A minibinder for a Ralstonia pickettii phage tail assembly protein

The target, a phage tail assembly protein from Ralstonia pickettii or possibly one domain of it: MAKILNLDKLSSNDERELNIGGNAYPVKPMSVEDFIETTLTAERLEGEKSIAKQIQATVKLIKRSVPTIDEQTLLQLSLEQLRAVTAFVRGEDPADIVEEREAGSGN

The starting binder, a 94-residue miniprotein: MSKRERIIKRAEELERILEEAKREHGVSFRYGPDASLLREALEKGEDKEALLFIADQVRYAVKQVIEFHPELKEKLEEALRKIAEIKRELEALN

Structure prediction before any mutation:
Amino acid sequence: MAKILNLDKLSSNDERELNIGGNAYPVKPMSVEDFIETTLTAERLEGEKSIAKQIQATVKLIKRSVPTIDEQTLLQLSLEQLRAVTAFVRGEDPADIVEEREAGSGN
Amino acid sequence: MSKRERIIKRAEELERILEEAKREHGVSFRYGPDASLLREALEKGEDKEALLFIADQVRYAVKQVIEFHPELKEKLEEALRKIAEIKRELEALN
């Protein structure tokens, strides 16, 4: 009797979309290639003291997860916005991201 | 003690937690940007948004370690709580 693994049954229904300035950018599900690149980037960032290089690496990681967005759109964000995008593409719940920001800005 | 000095103390506590986890785990363990970057940036007087960005990078590194090393989960959840505390205190800075 043959044993069959149907990979189509393991697919994720996780659809995420990033909205910036009225434009929608789909977030790509993480592939094995994306996981490898994310891991290699984390290794390169170990010991990196330049904040600018940390930010540049983050922009590149976001572009891997959101391939339809151009780099200039990301570079025009505030750091607060970039942090929110980063959390979202890493799989964090948008409700938690917004709640954290609102708590910090409740002057 | 000033608010910034208190946050620096919290960052030092975070460094101790992470260094203990590294010793117990071994030399192949990597965090990405480490807590020393956060402490150093605080000591240099870096901008609040830059400090929050760095804190988040440390948070992601810790979460990745927990995923690959669940035996460290309890200890590293203390690190996540410290990072959350630091972020709340940073948000309160003017």
């Amino acid at each position: 009797m043959a044993k069959i693994l149907n990979l189509d049954k393991l697919s994720s229904n996780d659809e995420r979309e990033l909205n910036i300035g009225g434009n929608a950018y789909p977030v790509k599900p993480m592939s094995v290639e994306d996981f490898i690149e994310t891991t290699l980037t984390a290794e390169r960032l170990e010991g990196e003291k330049s904040i600018a290089k940390q930010i540049q690496a983050t922009v590149k990681l976001i572009k891997r997860s959101v391939p339809t967005i151009d780099e200039q759109t990301l570079l025009q964000l505030s750091l607060e916005q970039l942090r929110a995008v980063t959390a979202f593409v890493r799989g964090e719940d948008p409700a938690d991201i917004v709640e954290e920001r609102e708590a910090g800005s409740g002057n | 003690m000033s608010k910034r000095e208190r946050i620096i103390k919290r960052a030092e506590e975070l460094e101790r937690i992470l260094e203990e986890a590294k010793r117990e785990h071994g030399v192949s363990f990597r965090y990405g940007p480490d807590a020393s970057l956060l402490r150093e940036a605080l000591e240099k007087g870096e901008d609040k948004e830059a400090l929050l960005f760095i804190a988040d990078q440390v948070r992601y590194a810790v979460k990745q370690v927990i995923e690959f090393h669940p035996e460290l989960k309890e200890k590293l959840e203390e690190a996540l709580r410290k990072i959350a505390e630091i972020k709340r205190e940073l948000e309160a800075l003017n």

The site was largely helical. Target I51, Q54, I55 and T58 formed a mostly nonpolar patch against the binder's third helix. Around it lay the acidic target residues E43, E46, E92 and E100 and the basic K49, R83 and R90, met by the binder's loops and its second, third and fourth helices.

All structures and binding effects here are computed predictions, and they may be mistaken. Each candidate was made from the best design up to that point, called the template, and compared with it.

1. A50V, in the binder's third helix, left predicted binding essentially unchanged. Alanine had only grazed target L79, whereas valine packed against target I51. A slightly larger nonpolar group seemed to be tolerated here without adding much, and the starting design remained the template.

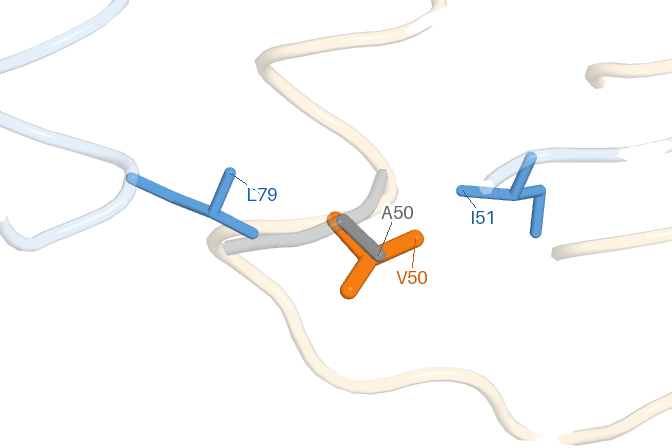
Binder edit A50V beside target I51 and L79, with the old side chain in gray, the new one in orange and target residues in blue. These views use one predicted model apiece and draw its polar contacts as dashes; the discussion ignores those that don't recur across predictions.

2. R59S, further along that helix, gave a predicted loss. Arginine had formed a salt bridge with target E92, while the short, neutral serine found no steady partner. Binder Q57 gained a hydrogen bond to target R90, but binder F53 and Y60 lost contacts, suggesting that the arginine helped to seat the whole helix. It was retained.

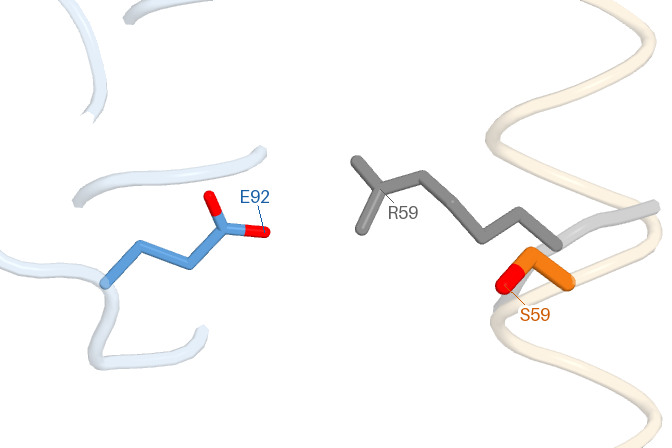
Binder edit R59S with target E92.

3. With R30S, in a binder loop, predicted binding stayed about level. Arginine had packed against target E43 and E46 and formed a salt bridge with E43. Serine still touched E43 and hydrogen-bonded to the backbone of target A42, while binder Q64 gained a hydrogen bond to target T39. These bonds may have offset the missing charge pair. The template did not change.

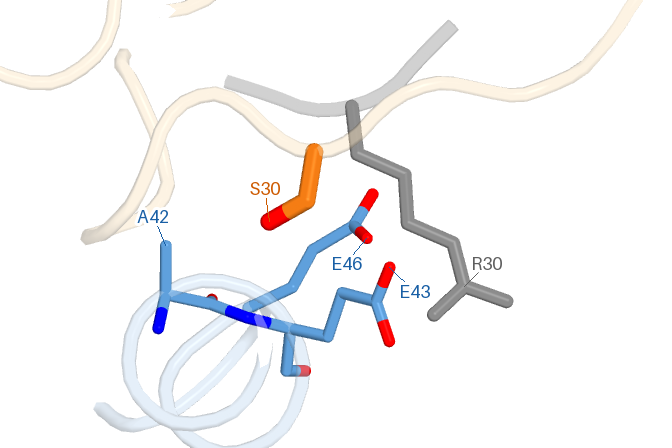
Binder edit R30S with target A42, E43 and E46.

4. F29R in that loop and E49L in the third helix together produced a predicted gain. Phenylalanine had scarcely met target E46, whereas arginine hydrogen-bonded to target T39. Leucine kept the glutamate's packing against target L79, giving up a salt bridge with target R83 but also ending a like-charge approach to target E80. Elsewhere, binder Q57 gained a hydrogen bond to target R90, and binder Y60 and K63 lost contacts. Either edit could have helped, and both entered the template.

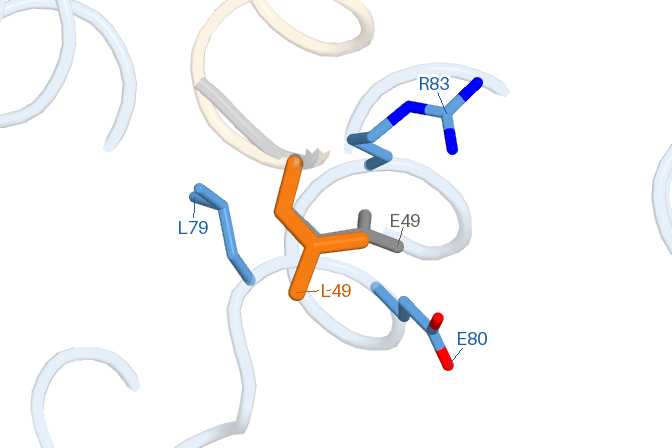
Binder edit E49L with target L79, E80 and R83.

5. R29E made the binder much less likely to bind, by the model. The hydrogen bond to target T39 gave way to packing against target E43. Binder R30 also lost its packing and salt bridge with target E46, and binder G32 its backbone hydrogen bond with target A42. A negative charge near these glutamates probably unsettled the loop, and R29 stayed.

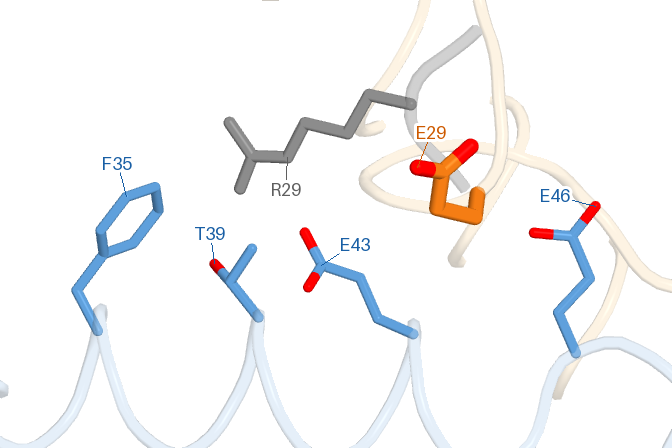
Binder edit R29E with target F35, T39, E43 and E46.

6. Y31M in the loop, combined with L37S in the second helix, brought a large predicted loss. Tyrosine had only brushed target A42, and methionine made no lasting contact. Leucine had packed against target K49 and Q54, while serine instead hydrogen-bonded to the backbone of target E48. Binder G32 again lost its bond to target A42. Reduced nonpolar packing was a plausible cause, though the edits could not be separated. Neither was kept.

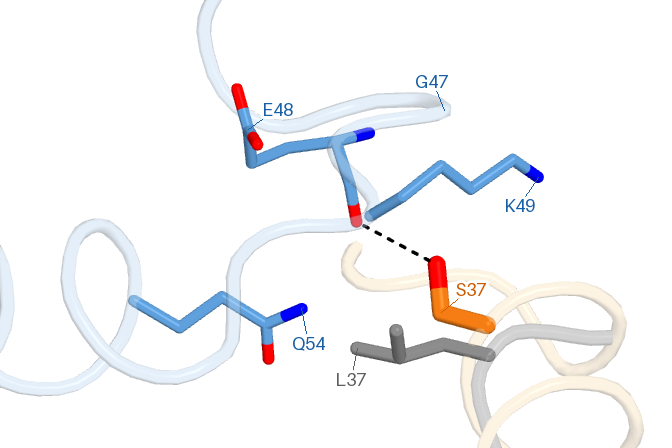
Binder edit L37S with target G47, E48, K49 and Q54.

7. E91K, in the fourth helix, improved predicted binding. Glutamate had rested against target G104. Lysine packed against target E99 and hydrogen-bonded to the backbones of target V98 and E99. Binder R59 and K87 also gained contacts with target I97, and binder F53 reached target L82. An amine can donate hydrogen bonds to backbone carbonyls, and its positive charge probably suited this acidic end of the target. This candidate became the template.

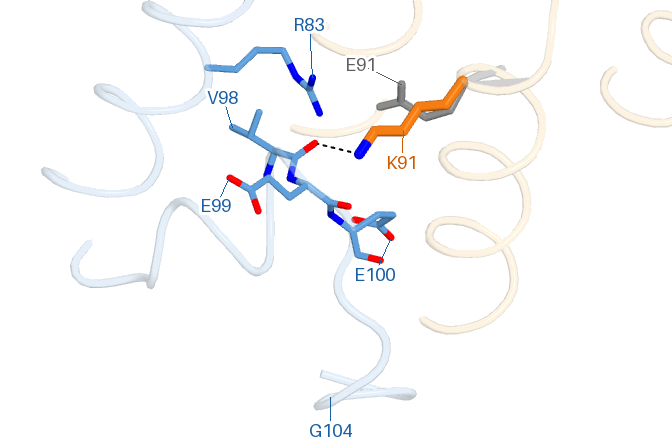
Binder edit E91K with target R83, V98, E99, E100 and G104.

8. For K87R with R88Y, both in the fourth helix, predicted binding was reduced. Arginine at 87 kept the lysine's backbone hydrogen bond to target I97, packed on that residue and added a bond to target D96, but lost the packing and salt bridge with target E100. Tyrosine at 88 lost the arginine's contact with E100, and binder K91 let go of the target E99 backbone. A looser hold on this acidic stretch may explain the result. Both edits were dropped.

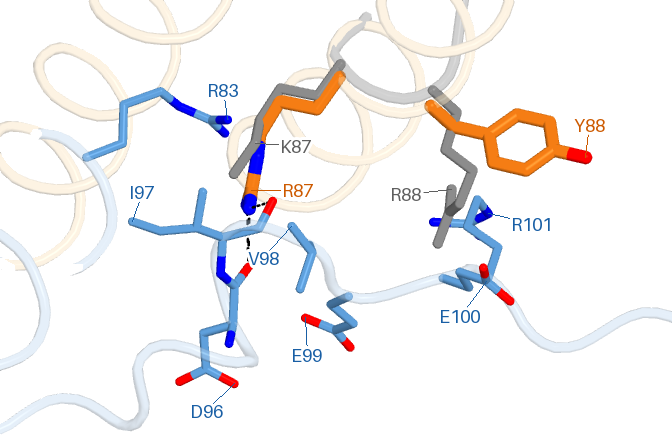
Binder edits K87R and R88Y with target R83, D96, I97, V98, E99, E100 and R101.

9. R88L with K91H also came out as a predicted loss. Leucine did not keep the arginine's contact with target E100. Histidine hydrogen-bonded to E100 and packed on it and target G104, but lacked the lysine's backbone bonds to target V98 and E99. The pair removed two positive charges beside acidic residues, which may have outweighed the new contacts. The template stood.

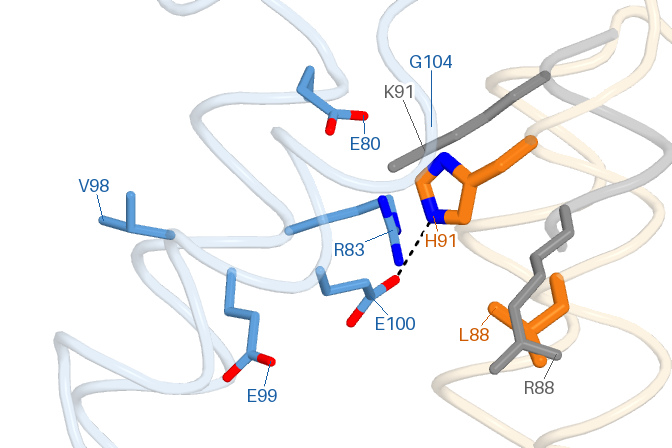
Binder edits K91H and R88L with target E80, R83, V98, E99, E100 and G104.

10. R59H left the binder less likely to bind, by the model. Arginine had paired with target E92 and, in this template, packed against target I97. Histidine, shorter and mostly neutral, did neither, and binder K87 lost its hydrogen bond to I97 as well. As with serine, the replacement seemed to lack the necessary reach and charge, so it was not adopted.

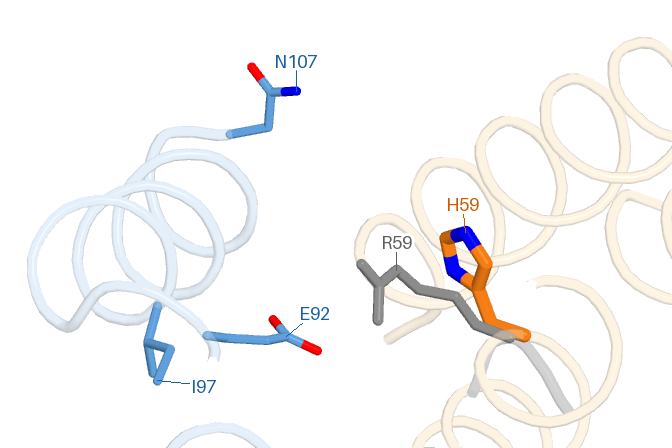
Binder edit R59H with target E92, I97 and N107.

11. Two binder loop edits, R30E and E46D, sharply reduced predicted binding. Arginine at 30 had packed against target E43 and E46, whereas glutamate set a negative charge beside target E46. At binder position 46, aspartate packed on target I51 as glutamate had. Since neutral serine had been tolerated at 30, repulsion there was the likelier cause, although E46D was never tried alone. Both were discarded.

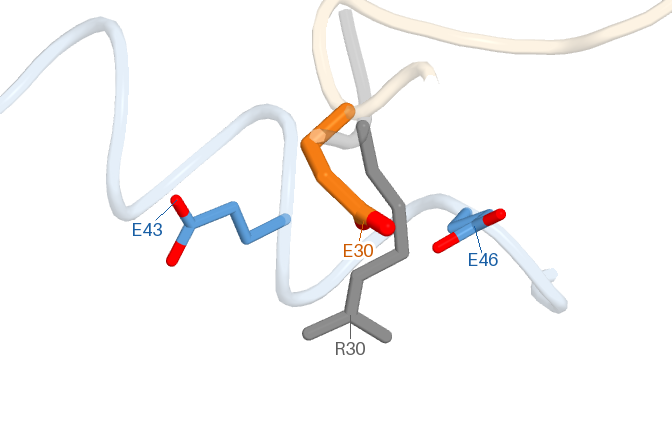
Binder edit R30E with target E43 and E46.

12. G32R in the loop, paired with R59S, led to a large predicted loss. Glycine's backbone hydrogen bond with target A42 was replaced by arginine packing on that residue, and serine at 59 lost both target E92 and I97. Binder P33 and I54 also left target Q54. Glycine may have allowed a close backbone approach, but R59S had already been unfavorable alone, so the share due to G32R was uncertain. The template was unchanged.

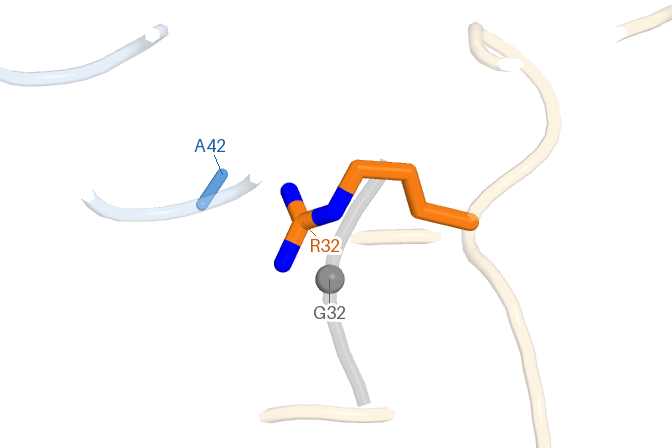
Binder edit G32R with target A42, the old binder laid onto the new pose.

13. After D56N, in the third helix, the binder was far less likely to bind, by the model. Aspartate had formed a salt bridge with target R83. With asparagine, the binder could not be placed reliably, so no new contacts could be read. The two side chains are similar in size, which pointed to the negative charge as the important feature. D56 was retained.

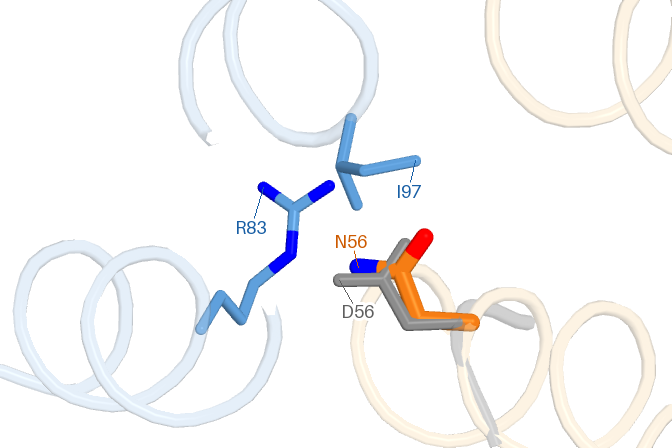
Binder edit D56N with target R83 and I97, the variant laid onto the earlier design's pose.

14. R59K resulted in a large predicted loss. Lysine kept the salt bridge with target E92 but not the packing on target I97. Binder F53, I54 and Q57 also lost contacts with target L82, Q54 and R90, respectively. Charge alone appeared insufficient, and arginine's longer side chain and flat guanidinium group may have mattered. The contacts did not clearly explain why lysine fared worse than serine or histidine. R59 stayed.

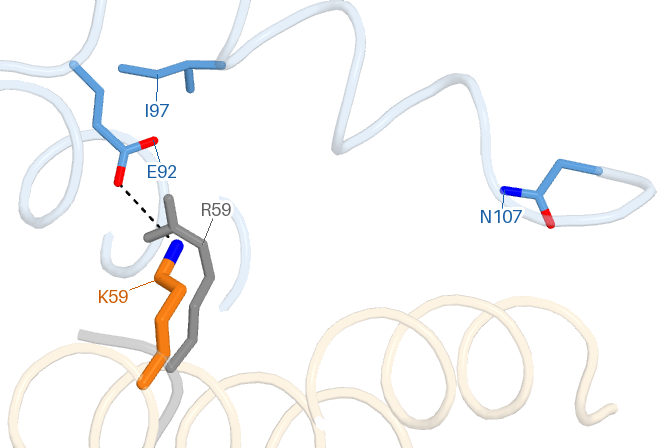
Binder edit R59K with target E92, I97 and N107.

15. With L52D, in the third helix, predicted binding fell steeply. Leucine had packed against target R83, and the aspartate variant had no dependable bound arrangement. An acid might seem a natural partner for arginine, but this position probably needed nonpolar bulk against its long side chain. The leucine was kept.

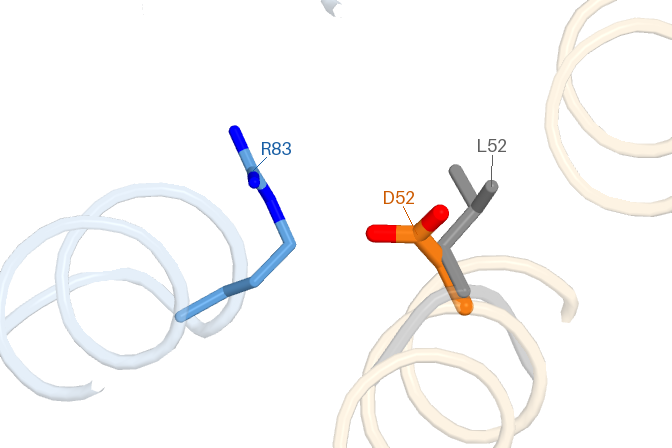
Binder edit L52D with target R83.

16. L37P in the second helix and L52V in the third greatly reduced predicted binding. The leucines had packed against target K49 and Q54 and against target R83, respectively, and the candidate's position on the target was too uncertain to interpret. Proline tends to disrupt helices and valine has less reach than leucine, so either could have been responsible. Neither was carried forward.

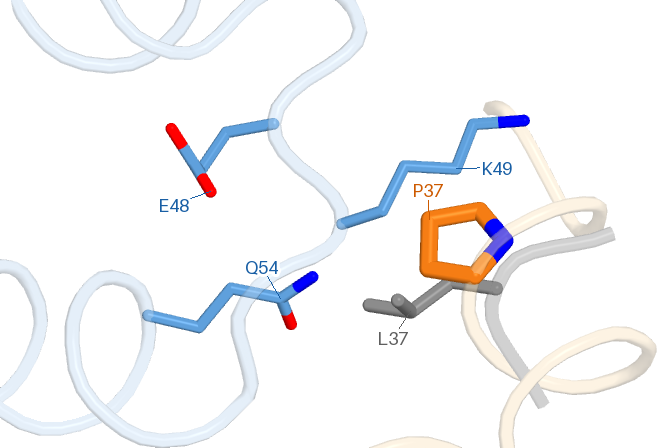
Binder edit L37P with target E48, K49 and Q54.

The best design was candidate 7, carrying F29R, E49L and E91K. It had a confidently modelled interface and was predicted to be far more likely to bind than the start.

Its sequence: MSKRERIIKRAEELERILEEAKREHGVSRRYGPDASLLREALEKGEDKLALLFIADQVRYAVKQVIEFHPELKEKLEEALRKIAEIKRELKALN

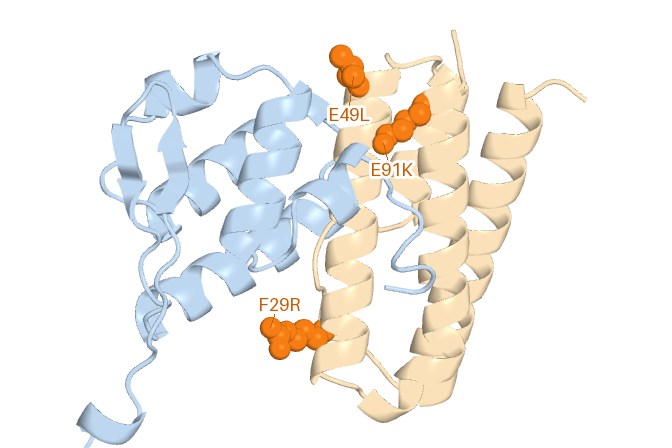
The whole final complex, with the target in pale blue, the binder in pale orange and side chains that differ from the start as orange spheres.

For this target, the predictions favored a nonpolar center bordered by well-matched charges. Binder F53 and I54 covered the patch around target I51, Q54, I55 and T58, though neither was edited. Beside them, the preferred side chains were leucine at binder 52 and aspartate at 56, both against target R83, and arginine specifically at 59, against target E92 and I97. Lysine at binder 91 suited the target's V98 to E100 stretch. Support for binder R29, G32, L37, L49, K87 and R88 was less direct, coming mostly from paired edits, while positions 30 and 50 accepted serine and valine, respectively.

The predictions argued against acids at binder 29 and probably 30, near target E43 and E46, and against shortening the leucines at 37 and 52, neutralizing D56, replacing R59 or removing positive charge from the fourth helix where it faced the target.